# Substitutions in a minibinder against 2-C-methyl-D-erythritol 2,4-cyclodiphosphate synthase

The target was bacterial 2-C-methyl-D-erythritol 2,4-cyclodiphosphate synthase.

Target sequence: MAKEVRIGHSFDAHRFRRGRKLILGGVEIPHDKGLAGHSDADAVLHALINAILGAMAEGDIGTHFPDSDPAYKNIASTELLKKVLQIAARKGFKLVNVDVTLVTQQPKLSPHYLGMRKSVAKLCRVAENRISIKAATTEKLGWTGTGKGMAANALVLLSR

Starting minibinder: GGESEEDEEENKAKAAALRQQIRRTEAMIRALQRQGGNEENVMKILELIKELVQLHFQLLMVMP

Predicted starting complex, target first:
Amino acid sequence: MAKEVRIGHSFDAHRFRRGRKLILGGVEIPHDKGLAGHSDADAVLHALINAILGAMAEGDIGTHFPDSDPAYKNIASTELLKKVLQIAARKGFKLVNVDVTLVTQQPKLSPHYLGMRKSVAKLCRVAENRISIKAATTEKLGWTGTGKGMAANALVLLSR
Amino acid sequence: GGESEEDEEENKAKAAALRQQIRRTEAMIRALQRQGGNEENVMKILELIKELVQLHFQLLMVMP
Repeated sequence: MAKEVRIGHSFDAHRFRRGRKLILGGVEIPHDKGLAGHSDADAVLHALINAILGAMAEGDIGTHFPDSDPAYKNIASTELLKKVLQIAARKGFKLVNVDVTLVTQQPKLSPHYLGMRKSVAKLCRVAENRISIKAATTEKLGWTGTGKGMAANALVLLSR
Repeated sequence: GGESEEDEEENKAKAAALRQQIRRTEAMIRALQRQGGNEENVMKILELIKELVQLHFQLLMVMP
């Protein structure tokens, strides 16, 4: 039985931007806007990366992958996740489970939950039942409710 | 008009207070995470995360 349990959490905000694809959990989602950012701005993976780093007390995504470093310009967030998972593995941590909630008015994400879940589970090399990805709205209130962007909330449990 | 400007300034003040409380809560979480993983620390972090989630939700609601 695992002796040490670590919990990590993140909350990230992402502005919508025309002319970008919407990539969430490593899956392209049909929509007329994507998310702004230095990388492909995958809000699911960014929240997950930050939560994993937090659980290990290893800072955040900006500490490891600064916007000022051209090596990470337009990089796929799946590559950033791989690097963070390598750090976790070197420290002896296993990913126990992941819970991600996206907050956005549009697009409707429920048709894509299974695809994102499968993609993230494959990336993390864990069973699908360790990954939960879902969305909620603020009922048209605030900046997420008026379609200016989306927020992502992630909770992860690590063990070693 | 004037009512809109007063509401915007009130929301700006609420957002500033929420951001400050978020920063304090996040700092407490980070300090506990640096102490390593044990059941007591995990439970304390969970209570702080519960508060943090509510603060973030409130912030989403006040910023247009």

All structures and effects on binding were computed predictions, and none was measured.

## Helix 2 and the C-terminal tail

Step 1, I49M/P64W, was predicted to be very harmful. In the starting design, binder I49 on helix 2 lay against target strand residues I7, H9 and L155, while P64 in the tail grazed target G142, W143 and K148. The variant could not be placed reliably on the target, leaving the cause unresolved.

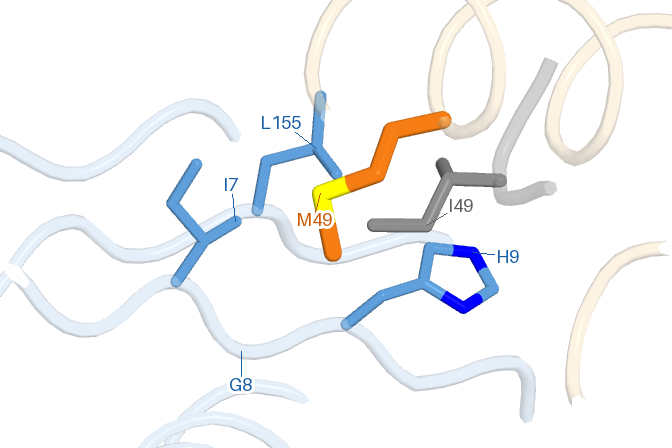
I49M is shown with the old side chain in gray, the new one in orange, and target I7, G8, H9 and L155 in blue. Only one of the repeated predictions is pictured each time, with dashes for its possible hydrogen bonds; the description keeps to bonds found in a majority of the models.

In step 2, F57L/M61G was predicted to be harmful. Binder F57 had rested on target T138, and M61 on target T138 and L141. Neither replacement kept a stable contact, suggesting that the smaller residues left this target loop uncovered.

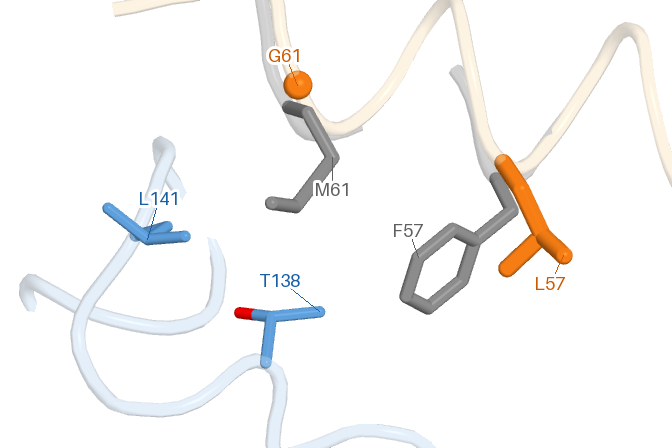
F57L/M61G is shown beside target T138 and L141.

The prediction for step 3, I49Y, was also harmful. Tyrosine kept the isoleucine's partners and added target G8, but binder Q33 and I45 lost their packing against target G54 and I7, respectively. The bulky ring may have displaced the neighboring interface.

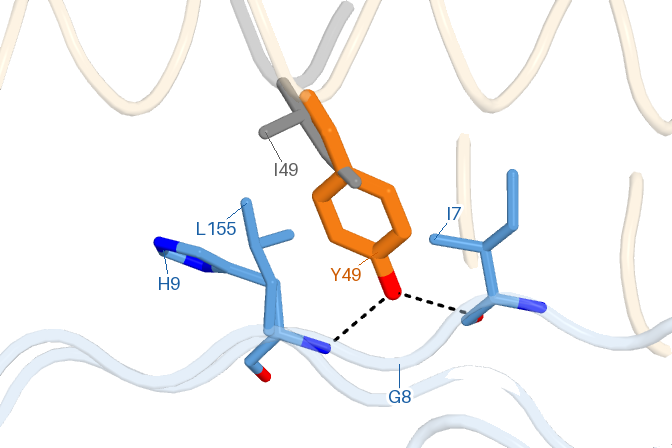
I49Y is shown with target I7, G8, H9 and L155.

Step 4 introduced H56N/M61K, which was predicted to be helpful and replaced the starting design as the parent. Binder N56 still met target F11, and K61 still met target T138 and L141, plausibly through the hydrocarbon part of lysine. Target I7 gained a contact with binder V42 and lost one with I49. These shifts did not clearly explain the benefit, and neither substitution was tested alone.

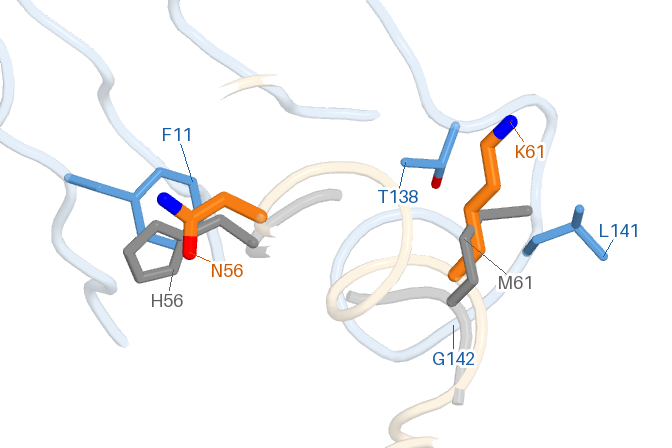
H56N/M61K is shown with target F11, T138, L141 and G142.

K61S/P64V, in step 5, was predicted to be harmful. Serine made a backbone hydrogen bond with target G142 but gave up the lysine's contacts with target T138 and L141, while V64 remained peripheral. Binder V42 also parted from target I7, and L60 from target T138. As in step 2, a short residue at position 61 accompanied a setback.

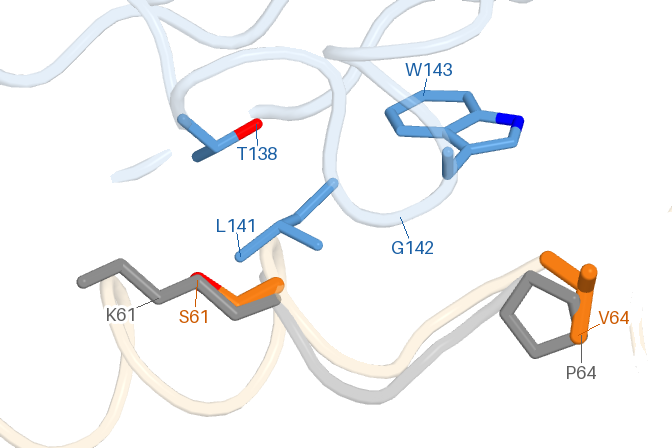
K61S/P64V is shown near target T138, L141, G142 and W143.

For step 6, I29Y/L60S, the predicted effect was severely harmful, and no reliable binding arrangement emerged. Binder I29 had lacked a stable partner, whereas L60 had nestled among target F11, V103, T138, W143 and A151. A small polar serine in this largely hydrophobic pocket was the likelier cause, although it was not isolated.

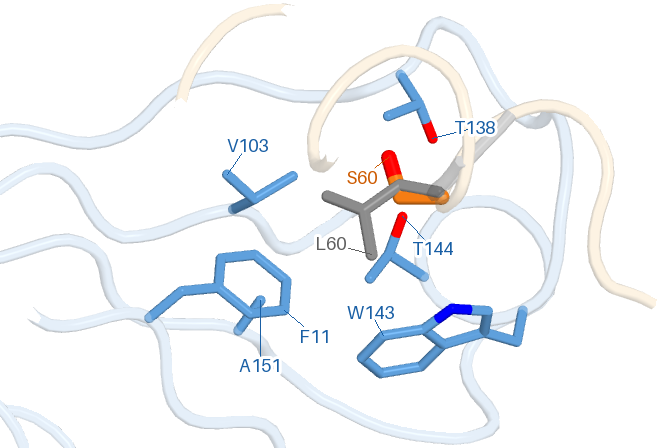
L60S is shown among target F11, V103, T138, W143, T144 and A151.

## The connecting loop and flanking helices

Step 7, N38S/V42A, was predicted to be helpful, and both substitutions were carried forward. Binder loop residue 38 had no lasting contact before or after, and A42 still touched target I7. Binder G37 gained a backbone hydrogen bond with target V5, so the smaller side chains may have let the loop settle against the target strand.

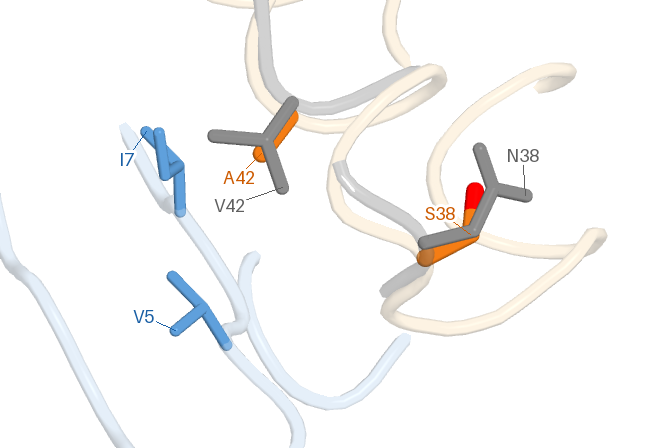
N38S/V42A is shown beside target V5 and I7.

In step 8, E26D/E47A was predicted to be harmless but brought no gain, and the parent was retained. Neither binder position, on helices 1 and 2 respectively, engaged the target consistently in either design.

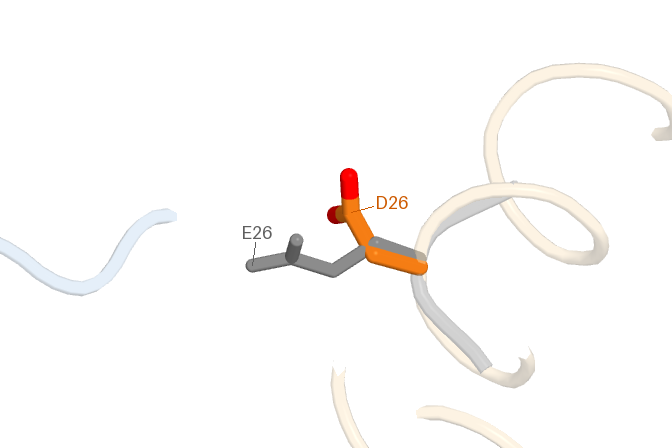
E26D is shown with no target residue close enough to be drawn.

## The middle of helix 2

L52A/V53F, in step 9, was likewise predicted to be neutral and was not adopted. Binder V53 had only skimmed target H9, whereas phenylalanine reached target F11 and N153. Shortening binder L52 largely removed its contact with target H9, which instead hydrogen-bonded to binder E26 and touched I29. Gains and losses may have balanced.

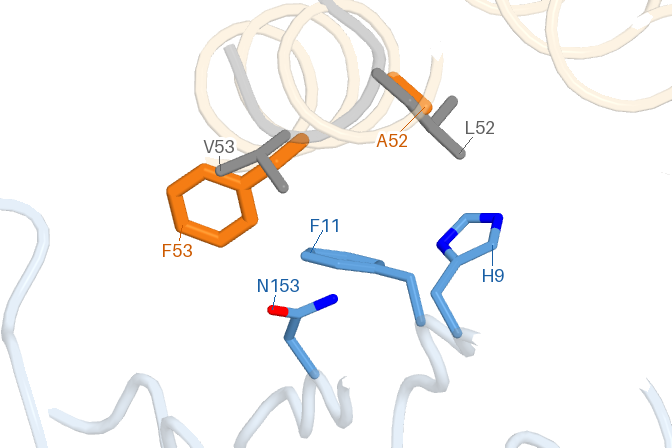
L52A/V53F is shown with target H9, F11 and N153.

Step 10 tested I49A alone, and it was predicted to be harmful. Alanine kept target H9 but no longer reached target L155, and binder L46 lost target I7. New contacts from binder A42 to target V5 and from F57 to target T137 apparently did not make up for the lost hydrophobic packing.

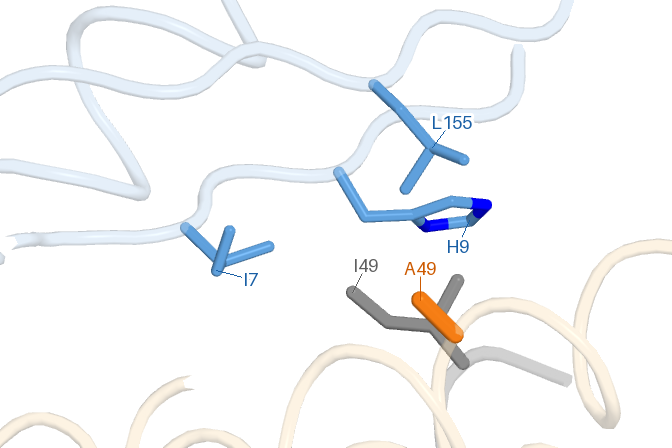
I49A is shown with target I7, H9 and L155.

## Contacts with the target backbone and loops

The pair N56V/K61L in step 11 was predicted to be very harmful. Valine still met target F11, leucine still met target T138 and L141, and binder M63 gained contact with target W143. However, the backbone hydrogen bond that K61 made to target G142 in this parent disappeared. That loss may have contributed, though the contacts hardly accounted for so large an effect.

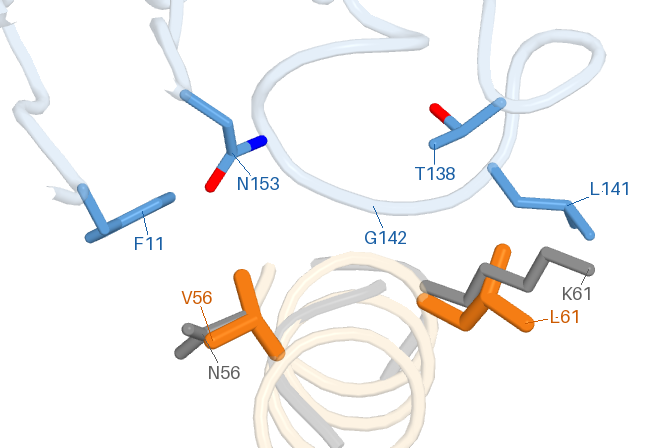
N56V/K61L is shown with target F11, T138, L141, G142 and N153.

Step 12, Q33T/K61L, was also predicted to be strongly harmful. Binder Q33 on helix 1 had hydrogen-bonded to the backbone of target I7 and G54; threonine, presumably too short, merely touched target A57. L61 again lacked the bond to target G142, and binder G37 lost its bond to target V5. Target W143 exchanged its hydrogen bond with binder M63 for bonds with L60 and P64. The damage could not be assigned to one substitution.

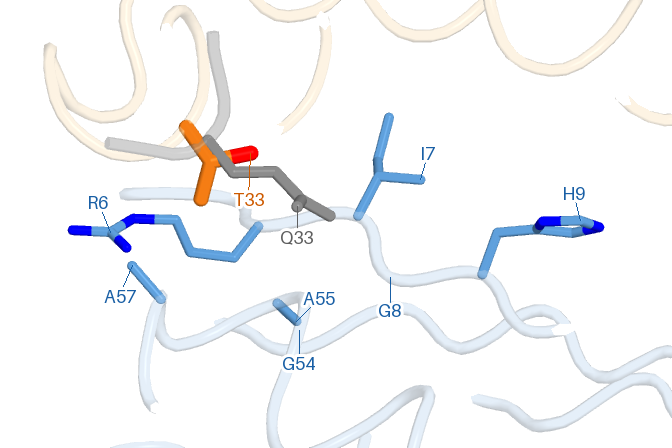
Q33T is shown amid target residues including I7, G54 and A57.

In step 13, M63R was predicted to be harmful. The backbone hydrogen bond from this tail position to target W143 vanished, as did that between binder K61 and target G142. The side chain probably helped to position the tail, even though the bonds involved the backbone.

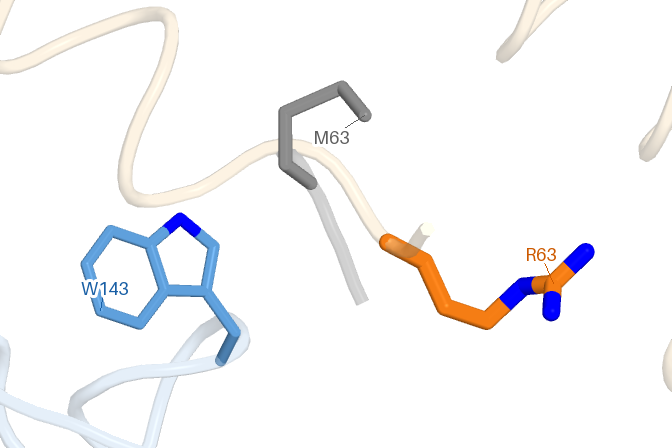
M63R is shown beside target W143.

## The binder face over the target strands

Step 14 combined I49A/V53F, which was predicted to be helpful and became the parent. Binder A49 only brushed target H9 and L155, but F53 spread across target F11, T101, V103 and N153. Binder A42 also gained target V5, and L60 gained target T144. Because I49A alone had been harmful in the same parent, the benefit depended on the phenylalanine. A small residue one helical turn away may have let its ring seat more fully than in step 9.

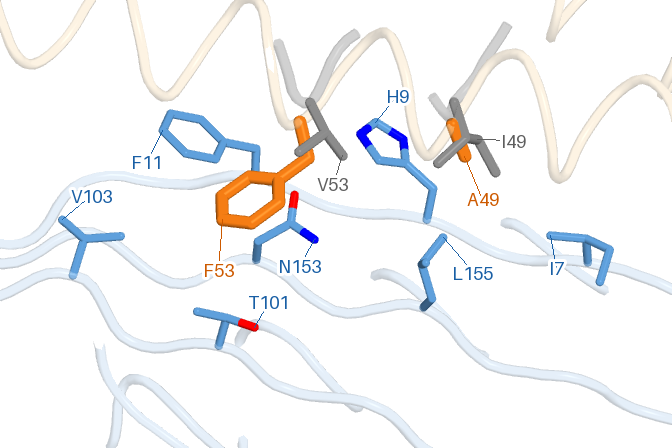
I49A/V53F is shown with target residues including H9, F11, T101, V103, N153 and L155.

F53D/P64Q, in step 15, was predicted to be highly harmful. Aspartate traded the ring's broad contact for hydrogen bonds with target H9 and N153. The backbone of binder Q64 bonded to target K148, while L60 lost target T144. The new bonds probably could not repay the cost of replacing a buried aromatic ring with a charge.

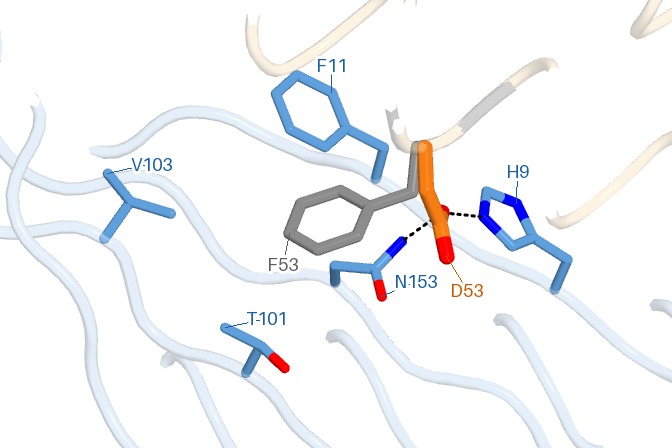
F53D is shown with target H9, F11, T101, V103 and N153.

For step 16, S38Y/A49T, the predicted effect was harmful. Both side chains made fuller contact, tyrosine with target R6 and threonine with target H9 and L155. Yet binder Q33 and G37 lost their hydrogen bonds to the backbone of target I7 and V5, respectively, suggesting that the added bulk pushed the binder off this strand.

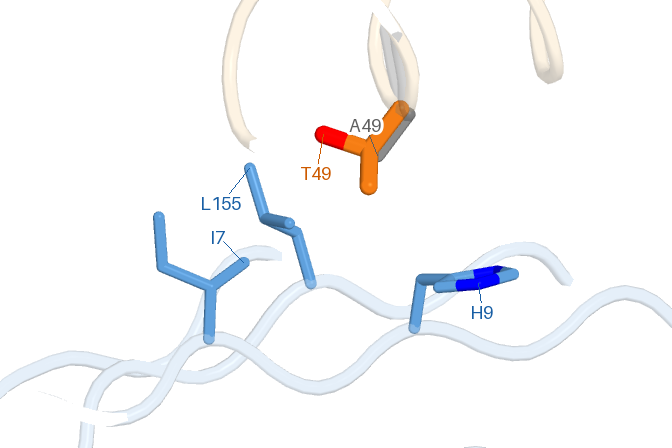
A49T is shown with target I7, H9 and L155.

Step 17 made the single substitution L52A, which was predicted to be helpful and was kept. As in step 9, binder position 52 mostly withdrew from target H9, and binder E26 hydrogen-bonded to that histidine. Binder Q33 gained packing against target G54, while A42 lost target V5. Removing the leucine may have opened the histidine to a polar partner.

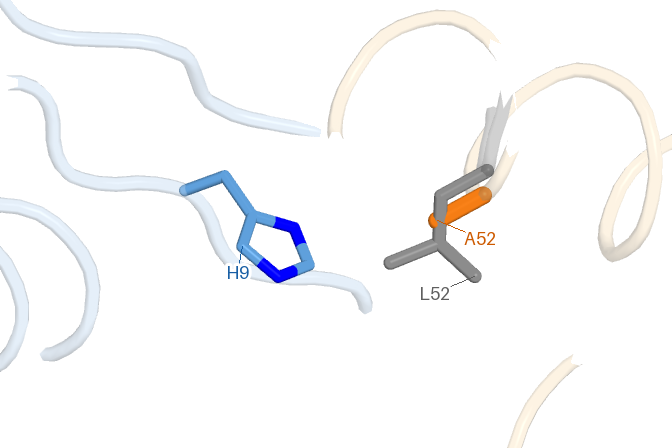
L52A is shown beside target H9.

In step 18, N56I/L60F was predicted to be very harmful. Isoleucine preserved the contact with target F11. Phenylalanine kept target F11, W143 and A151 but lost V103 and T144, and binder F53 also lost target V103. The ring may have fitted the leucine's pocket poorly, although a β-branched residue at position 56 had also accompanied the large setback in step 11.

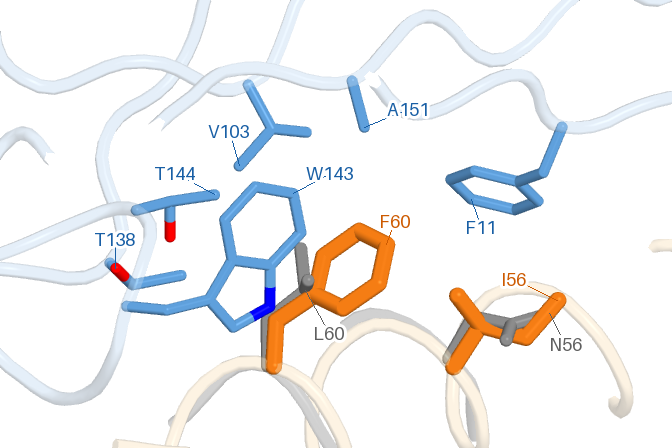
N56I/L60F is shown among target F11, V103, T138, W143, T144 and A151.

## The interface as a whole

The best design came from step 17 and carried N38S/V42A/I49A/L52A/V53F/H56N/M61K. It was predicted to be far better than the starting design, with a confidently modelled interface.

Final sequence: GGESEEDEEENKAKAAALRQQIRRTEAMIRALQRQGGSEENAMKILELAKEAFQLNFQLLKVMP

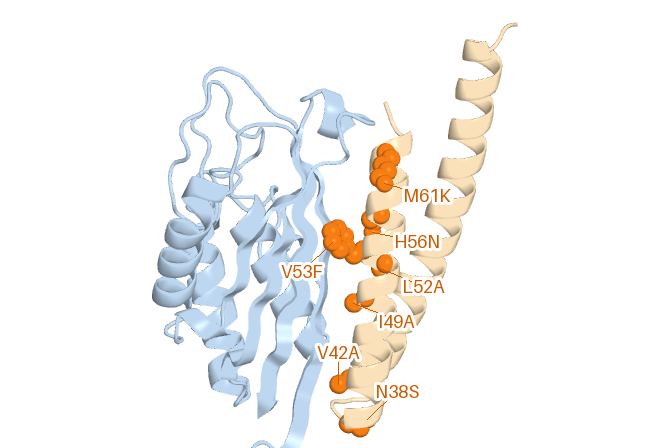
The whole final complex is shown with the target in pale blue, the binder in pale orange, and side chains that differ from the start as orange spheres.

The predictions favored a hydrophobic center on binder helix 2, with phenylalanine at 53 and leucine at 60 covering target F11, V103 and their neighbors. Alanine suited binder positions 49 and 52 in the presence of F53. Binder I45, L46 and F57 extended the nonpolar face, while polar N56 and long, charged K61 were favored as a pair.

Around this center, the favored design relied on hydrogen bonds. Binder Q33 reached the backbone of target I7 and G54, and binder E26 reached target H9. The backbones of binder G37, K61 and M63 paired with target V5, G142 and W143, respectively, with the first of these bonds appearing alongside small residues at binder positions 38 and 42.

The predictions argued against tyrosine at binder position 49, alanine there without F53, and arginine at 63. On the less certain evidence of paired substitutions, they also disfavored shortening Q33, bulk at 38, aspartate at 53, β-branching at 56, serine or phenylalanine at 60, and glycine, serine or leucine at 61. Extra side-chain contact was generally unfavorable when it came at the cost of hydrogen bonds to the target backbone.